Antibody Fv design against a Kineosporia SRPBCC family protein

Target sequence: MAQFRVEVPVAAPVAQVWARLTDWPAHAELAPLTTIRVIGPGNAPGSSFVARTGFGPLAFDDPMEIEEYRPPAATGLADPEGREEGTSAAARFRVRKTGWAVRGWIVAELFSGTGSSGRPTTRLVWTEEIRVPPEPLTRWAAPVIAAVAKAGYGAALRKMARQIEKGSDG

Starting Fv, with heavy (HC) and light (LC) chains each numbered sequentially: VH: EVQLQQSGPELVKPGASVKISCKASGYKKSDERLNWVKQSHGKNLEWIGLIRPRKGKKRYNQKFKGKATLTVDKSSRTAYMELLSLTSEDSAVYYCARFSLTTPYFDVWGAGTTVTVSS VL: DIQMTQTTSSLSASLGDRVTISCRASQDVDMILHWYQQKPDGTVNLLIFYVSGLQSGVPSRFSGSGSGTDYSLTISNLEQEDIATYFCQQLKGKNATFGGGTKLEIK

Computed backbone of the complex, before any changes:
């Protein structure tokens, strides 16, 4: 079980970051030799997508199921009793990896903020667990797997942040 | 496919009260909130408040506290709004609209209920 | 409460025109802003969510833009069925609030 956390600042409002982050097909632009197929109606709990990575007979599938999907929402309308102080995340999703080759989960959380210029910003927090069967053999490599995955996902998420920031200044 | 069915037009006298209803048909979400919106003279939209049909929890725009009372029949999940001590200023079209945590905007609206207060 | 202002209450345009409707918020709404269409018969439909997201079934000639306090709705090729009143709405604040509406008419 390899687990890691990446935090990426994005100079854009939460709603804009959420739109890009949950555009699953567009994630293929962040990794080489990767395609993404959405299964079902899209962005709701119980919906699925499959990332396929590789070339020819060496390709593998990473199927995922959305378990939580919470876009940015008005706190008073979301919680009529005014309990918004219980969570600091403005938006969140959770995905479970259900494949044969790769299992685990992803949690992405977006936190609103204000940059030094007074413009809205977002802090993206990506937390992921990766388990590679057979786990008794691979668990000894977990620290290395986590470090490599953190570096790779960090690079991809920072690339996405740059794309969002480029589009928002447009 | 979700539709919000609202009760029919009401003609009432000043000082009376009226109770109007909103019921979802089709797919219902467990996290939905039904919102009430007043439209005066076909122009201004004002948010009155919301109720969770499943739980009965509610919140009011302070402007409408004492004027509007939101309730729900949990078995049918029908929402009701009662307007008290009616005046001509309460003559309006009243809409219900759905909000949910996965679609946090008013994605489905009822057809509206016209309330006319005349002396 | 966050006040929403649509300074143009009524707008006349010809079929095929490009029309832009403006909406201004009294404070930053962080792009938590939505657009609704009210047909002459009173029917209200969501058009656009989060500034620029198109609701299912809405024609691509509708688009939205803006950030901070200033937002707009654009219809790129006006059709007869677009005769309606258009409302912006913010859901950032404690209470939902709407703009005063912009009624669109065909010349």
């Amino acid at each position: 079980m390899a687990q890691f956390r990446v935090e990426v600042p994005v100079a854009a409002p939460v709603a804009q970051v959420w739109a890009r982050l949950t555009d699953w097909p567009a994630h293929a632009e962040l990794a080489p030799l990767t395609t993404i197929r959405v299964i079902g109606p899209g962005n709701a709990p119980g919906s699925s997508f499959v990332a396929r990575t590789g070339f020819g007979p060496l390709a593998f599938d990473d199927p995922m199921e959305i378990e939580e999907y919470r876009p940015p929402a008005a706190t008073g309308l979301a919680d009529p009793e005014g309990r918004e102080e219980g969570t600091s995340a403005a938006a969140r999703f959770r995905v479970r990896k259900t494949g044969w080759a790769v299992r685990g989960w992803i949690v992405a959380e977006l936190f609103s903020g204000t940059g030094s210029s007074g413009r809205p910003t977002t802090r993206l927090v990506w937390t992921e667990e990766i388990r590679v069967p057979p786990e008794p053999l691979t668990r000894w490599a977990a620290p290395v797997i986590a470090a490599v995955a953190k570096a790779g996902y960090g690079a991809a998420l920072r690339k996405m942040a740059r794309q969002i920031e480029k589009g928002s200044d447009g | 496919e979700v539709q919000l069915q609202q009760s029919g037009p009401e003609l009432v006298k000043p000082g009376a009260s009226v109770k109007i209803s909103c019921k979802a048909s089709g797919y219902k979400k467990s996290d939905e909130r039904l919102n009430w919106v007043k439209q005066s003279h076909g122009k201004n939209l004002e948010w009155i408040g919301l109720i969770r049909p499943r739980k009965g929890k509610k919140r009011y725009n302070q402007k409408f506290k004492g004027k509007a009372t939101l309730t729900v029949d949990k078995s049918s999940r029908t929402a009701y709004m009662e307007l008290l001590s009616l005046t001509s200023e309460d003559s309006a079209v009243y809409y219900c609209a759905r909000f949910s945590l996965t679609t946090p905007y008013f994605d489905v609206w009822g057809a509206g209920t016209t309330v006319t207060v005349s002396s | 409460d966050i006040q929403m202002t649509q300074t143009t209450s009524s707008l006349s345009a010809s079929l095929g025109d490009r029309v832009t409707i403006s909406c201004r918020a009294s404070q930053d709404v962080d792009m938590i802003l939505h657009w609704y269409q009210q047909k002459p018969d009173g029917t209200v439909n969501l058009l656009i969510f989060y500034v620029s997201g198109l609701q299912s079934g809405v024609p691509s000639r509708f688009s939205g833009s803006g950030s901070g306090t200033d937002y707009s709705l654009t219809i790129s090729n006006l059709e007869q069925e677009d005769i309606a009143t258009y409302f912006c709405q913010q859901l950032k604040g404690k209470n939902a609030t709407f703009g005063g509406g912009t009624k669109l008419e065909i010349k």

All structures and binding outcomes here are computed predictions, and none has been tested by experiment.

(1) The first candidate combines HC Leu101Tyr, LC Gly53Leu and LC Lys92Tyr, and is predicted to diminish binding greatly. In the starting design, HC Leu101 of CDR-H3 rests against target Ala78, while the two LC residues have no consistent contact. All three swaps add bulk, but the model cannot place the variant reliably, and none can be blamed individually. The starting design remains the template, the best design so far.

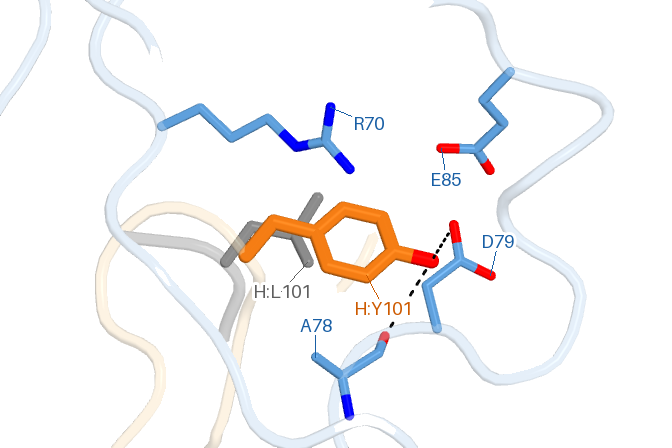
HC Leu101Tyr near target Arg70, Ala78, Asp79 and Glu85, with the old side chain gray, the new one orange and target residues blue. Here and below, any dashes link polar atoms that lie close in one sampled model; the discussion ignores those that don't recur across predictions.

(2) LC Leu91Thr, in CDR-L3, is inferior by the score and is dropped. Leu91 forms a backbone-to-backbone hydrogen bond with target Ala74, and the variant has no dependable pose. Threonine could make the same bond, so its shorter, more polar, β-branched side chain may supply less nonpolar surface or disturb the loop.

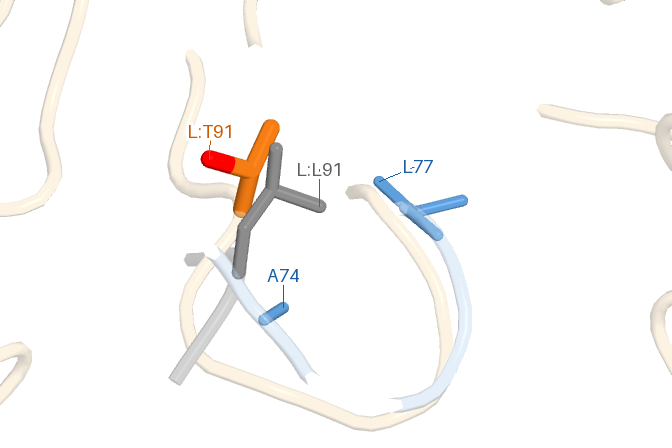
LC Leu91Thr beside target Ala74 and Leu77.

(3) With HC Thr103Pro, the Fv is less likely to bind, by the model, and the template stands. Thr103 has no stable target contact, so lost contacts do not explain the result or the variant's uncertain placement. Proline restricts the backbone and removes an amide hydrogen, which might reshape CDR-H3.

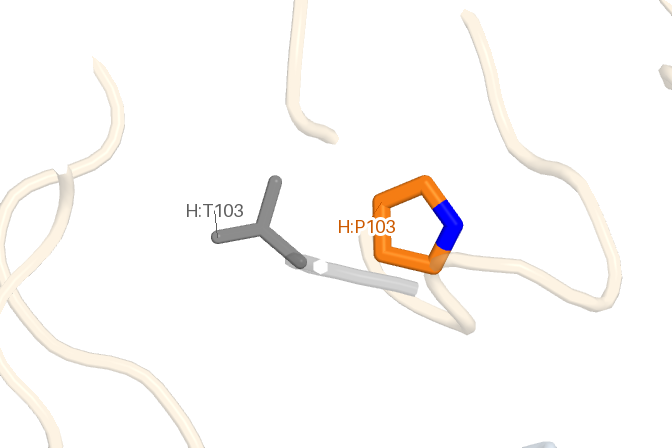
HC Thr103Pro, with no target residue close enough to draw.

(4) HC Arg33Phe, HC Pro53Leu and HC Leu101Tyr together are predicted to boost binding. Phe33 in CDR-H1 gives up arginine's hydrogen bonds to the backbone of target Leu77 and Ala78 but still lies against Ala78. Tyr101 leaves Ala78 for target Ala74 and Thr75, and position 53 in CDR-H2 stays out of steady contact. As the pose shifts, HC Arg59 moves its hydrogen bond from the backbone of target Gly76 to that of Leu77, and LC Ile32 meets target Ala73. Aromatic rings plausibly suit this alanine-rich helical surface, though no swap is isolated. Tyr101 also appeared in candidate 1, so its value may depend on its companions. This becomes the template.

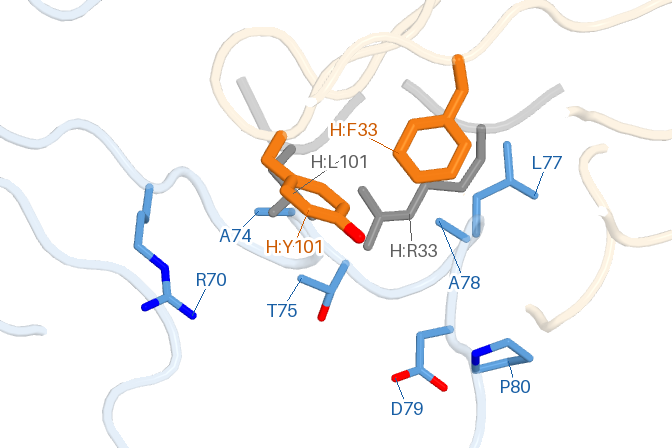
HC Leu101Tyr and HC Arg33Phe with target Ala74, Thr75, Leu77, Ala78 and nearby residues.

(5) The candidate carrying HC Thr103Gln, HC Pro104Tyr and LC Tyr50Phe is far inferior by the score and is discarded. In the template, HC Thr103 grazes target Asn43, and HC Pro104 sits against target Pro71 and Ala74. LC Tyr50 in CDR-L2 contacts target Pro71 and Pro72 and hydrogen-bonds to the Pro72 backbone. The variant cannot be positioned with confidence. Losing the hydroxyl at LC 50 or crowding HC 104 could each be responsible.

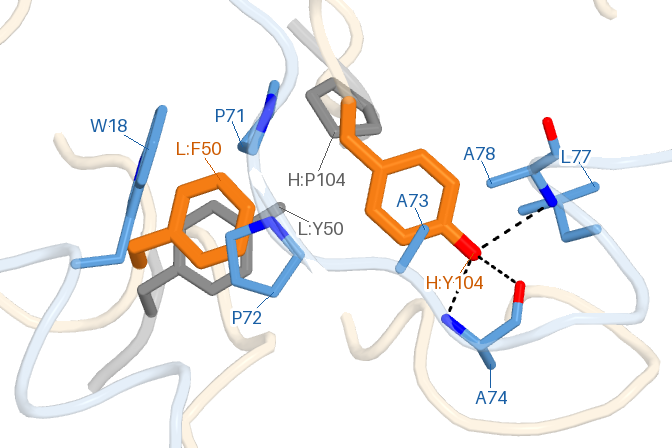
HC Pro104Tyr and LC Tyr50Phe around target Trp18, Pro71, Pro72, Ala73 and Ala74.

(6) LC Asp30Glu, in CDR-L1, makes binding more likely, by the model. Aspartate only brushes target Ala15, whereas glutamate, with the same charge and one more methylene, reaches target Pro120. Elsewhere, HC Arg52 and HC Lys57 gain salt bridges to target Glu84 and Asp79, respectively, and HC Tyr101 meets target Arg70. The benefit may come from extra reach or from these distant adjustments. Glu30 joins the template.

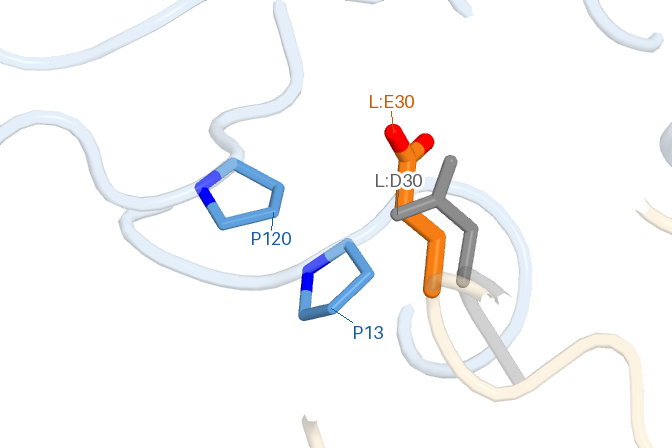
LC Asp30Glu near target Pro13 and Pro120.

(7) A large drop in binding is predicted for HC Thr102Tyr, which is not kept. Both side chains touch target Pro45 and Tyr69, so the ring finds no new partner. LC Tyr50 gains target Trp18, but HC Leu50 loses target Ala78, and HC Arg52 and Lys57 lose their salt bridges to target Glu84. The extra bulk may nudge the Fv enough to loosen CDR-H2.

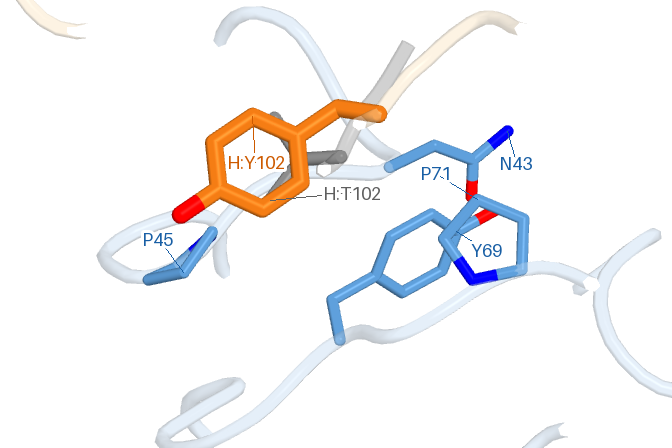
HC Thr102Tyr with target Asn43, Pro45, Tyr69 and Pro71.

(8) HC Pro104Ile leaves the Fv much less likely to bind, by the model, so proline stays. Its ring lies against target Pro71 and Ala74, while the isoleucine variant has no trustworthy pose. Since isoleucine is also nonpolar, hydrophobicity alone seems insufficient. Proline's compact shape and constrained backbone probably matter, which would also fit candidate 5.

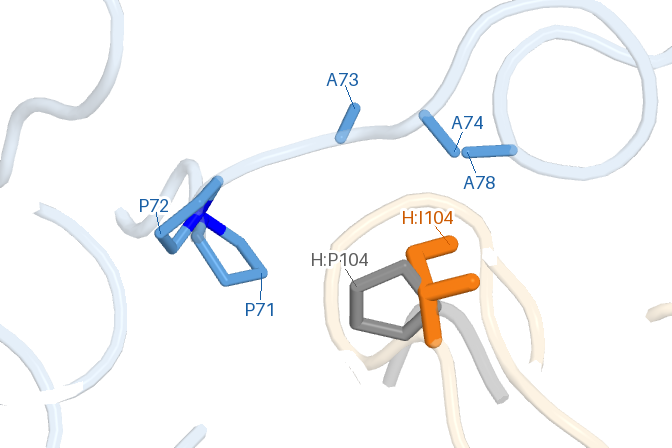
HC Pro104Ile facing target Pro71, Pro72, Ala73, Ala74 and Ala78.

(9) Combining HC Ser100Thr, HC Thr102Gly and LC Ser52Asn is predicted to diminish binding sharply, and the template is unchanged. Neither serine has a regular target contact, but HC Thr102 touches target Pro45 and Tyr69. Glycine removes that side chain and makes CDR-H3 more flexible. This could explain why the model finds no convincing pose, although the other swaps may contribute.

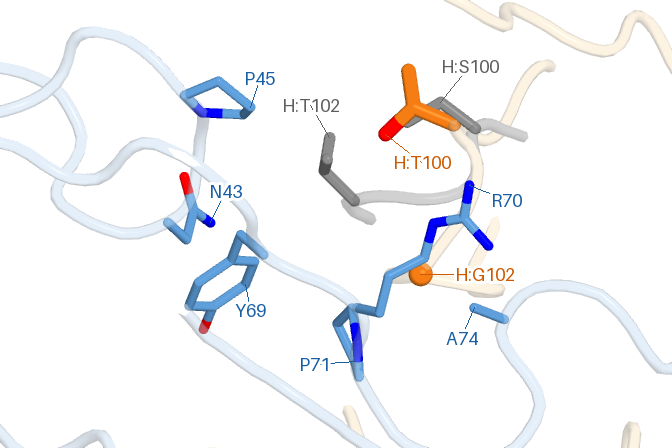
HC Thr102Gly and HC Ser100Thr, laid onto the template's pose, near target Asn43, Pro45, Tyr69 and Pro71.

(10) By the score, LC Ile32Ser is far inferior, and it is set aside. Ile32 in CDR-L1 leans on target Ala73, and with serine the placement becomes uncertain. A small polar side chain is probably a poor substitute for isoleucine's hydrocarbon against an alanine.

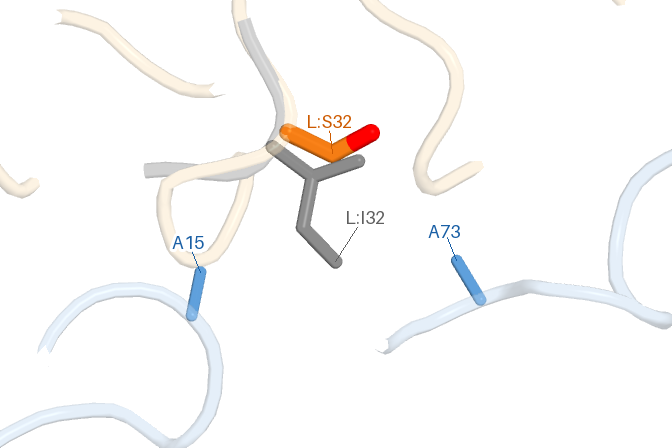
LC Ile32Ser, laid onto the template's pose, near target Ala15 and Ala73.

(11) LC Met31Ala is superior by the score. Methionine contacts target Gln16, whereas alanine touches target Pro13. LC Tyr50 gains target Trp18 and Ala19, and HC Pro104 gains target Ala73. Trimming the long side chain may let the Fv settle closer to these nonpolar residues. The HC salt bridges to target Glu84 and the HC Tyr101 contact with target Arg70 disappear, suggesting that they are dispensable. Ala31 is carried into the template.

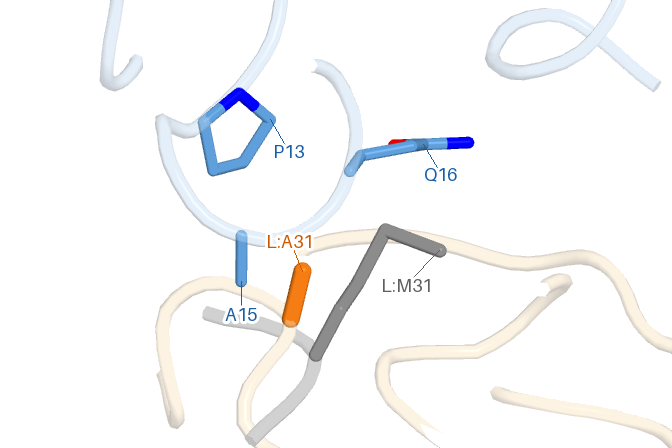
LC Met31Ala beside target Pro13, Ala15 and Gln16.

(12) On this template, LC Ile32Ser is predicted to diminish binding greatly. Serine trades the nonpolar contact with target Ala73 for a hydrogen bond to the backbone of target Ala74. HC contacts rearrange too: Tyr101 gains a hydrogen bond to the target Asp79 backbone but loses target Ala74, and Leu50 loses target Ala78. The new polar bonds apparently cannot replace the lost packing, so Ile32 stays.

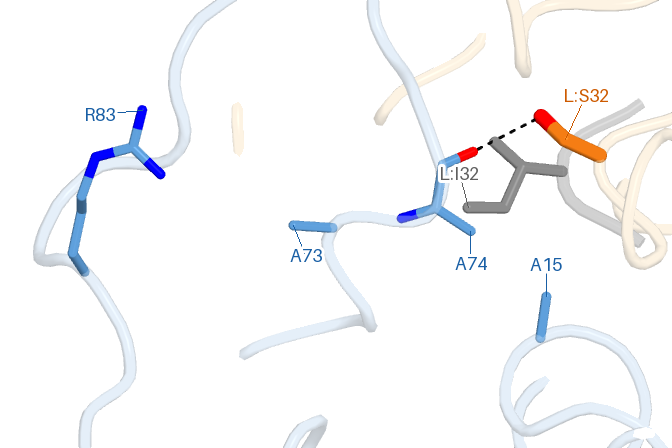
LC Ile32Ser with target Ala15, Ala73, Ala74 and Arg83.

(13) With LC Ala31Gly, the Fv is about as likely to bind as before, by the model. Glycine gives up target Pro13 and only skims Ala15. LC Val51 and Gly66 gain contacts with target Gln16, while LC Tyr50 loses target Ala19 and HC Pro104 loses target Ala73. These exchanges seem to balance, suggesting that smallness matters more here than the methyl group. The template keeps alanine.

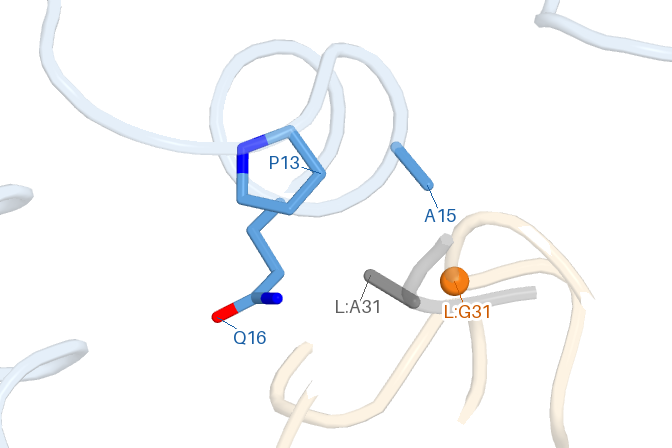
LC Ala31Gly near target Pro13, Ala15 and Gln16.

(14) HC Pro104Met, LC Ile32Gly and LC Gly53Tyr give a candidate that is far inferior by the score and is not adopted. In the template, HC Pro104 touches target Pro71, Ala73 and Ala74, LC Ile32 shares Ala73, and LC Gly53 lies just within reach of target Ala19. No reliable pose emerges. Blame cannot be apportioned, but replacing Pro104 or Ile32 alone was already costly.

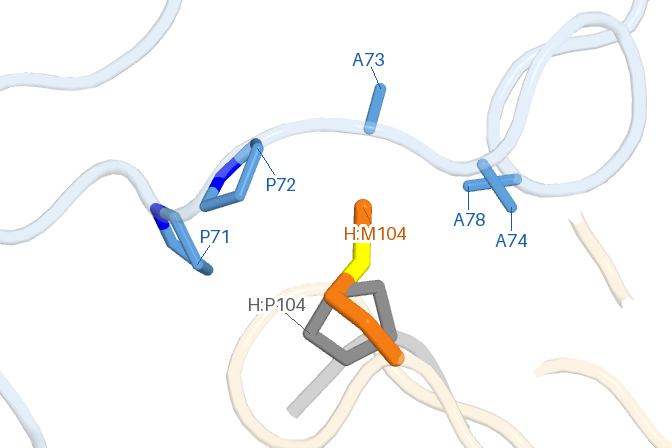
HC Pro104Met facing target Pro71, Pro72, Ala73, Ala74 and Ala78.

Candidate 11 is the best overall, carrying HC Arg33Phe, Pro53Leu and Leu101Tyr with LC Asp30Glu and Met31Ala. It is far superior to the start by the score, and its interface is predicted with confidence.

Final sequences: VH: EVQLQQSGPELVKPGASVKISCKASGYKKSDEFLNWVKQSHGKNLEWIGLIRLRKGKKRYNQKFKGKATLTVDKSSRTAYMELLSLTSEDSAVYYCARFSYTTPYFDVWGAGTTVTVSS VL: DIQMTQTTSSLSASLGDRVTISCRASQDVEAILHWYQQKPDGTVNLLIFYVSGLQSGVPSRFSGSGSGTDYSLTISNLEQEDIATYFCQQLKGKNATFGGGTKLEIK

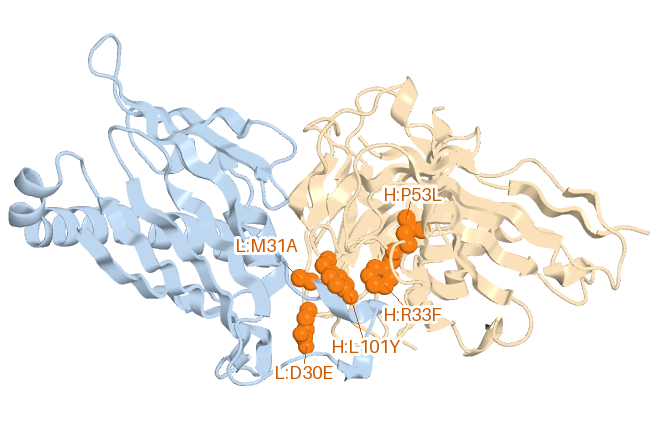
The final complex, with the target pale blue, the binder pale orange and side chains that differ from the start as orange spheres.

The predictions favor nonpolar coverage of the target from Pro71 to Ala78. Target Leu77 is surrounded by HC Trp47, Leu50, Phe99 and Phe106 and LC Leu91, while aromatic HC Phe33 and Tyr101 cover target Ala78, Ala74 and Thr75. The adjoining target Pro71 to Ala74 stretch suits proline at HC 104, isoleucine at LC 32 and tyrosine at LC 50, which also reaches target Ala15, Trp18 and Ala19.

Polar support comes from hydrogen bonds to the target backbone, at Pro72 from LC Tyr50 and Leu77 from HC Arg59, and from the salt bridge between HC Lys57 and target Asp79. The model prefers a small residue at LC 31 and glutamate over aspartate at LC 30, although the latter's contact with target Pro120 does not persist in the final design. It favors keeping threonine at HC 102 and 103, and avoiding a bulky ring at HC 102, proline at HC 103, replacement of HC Pro104, and small polar side chains at LC 32 or 91.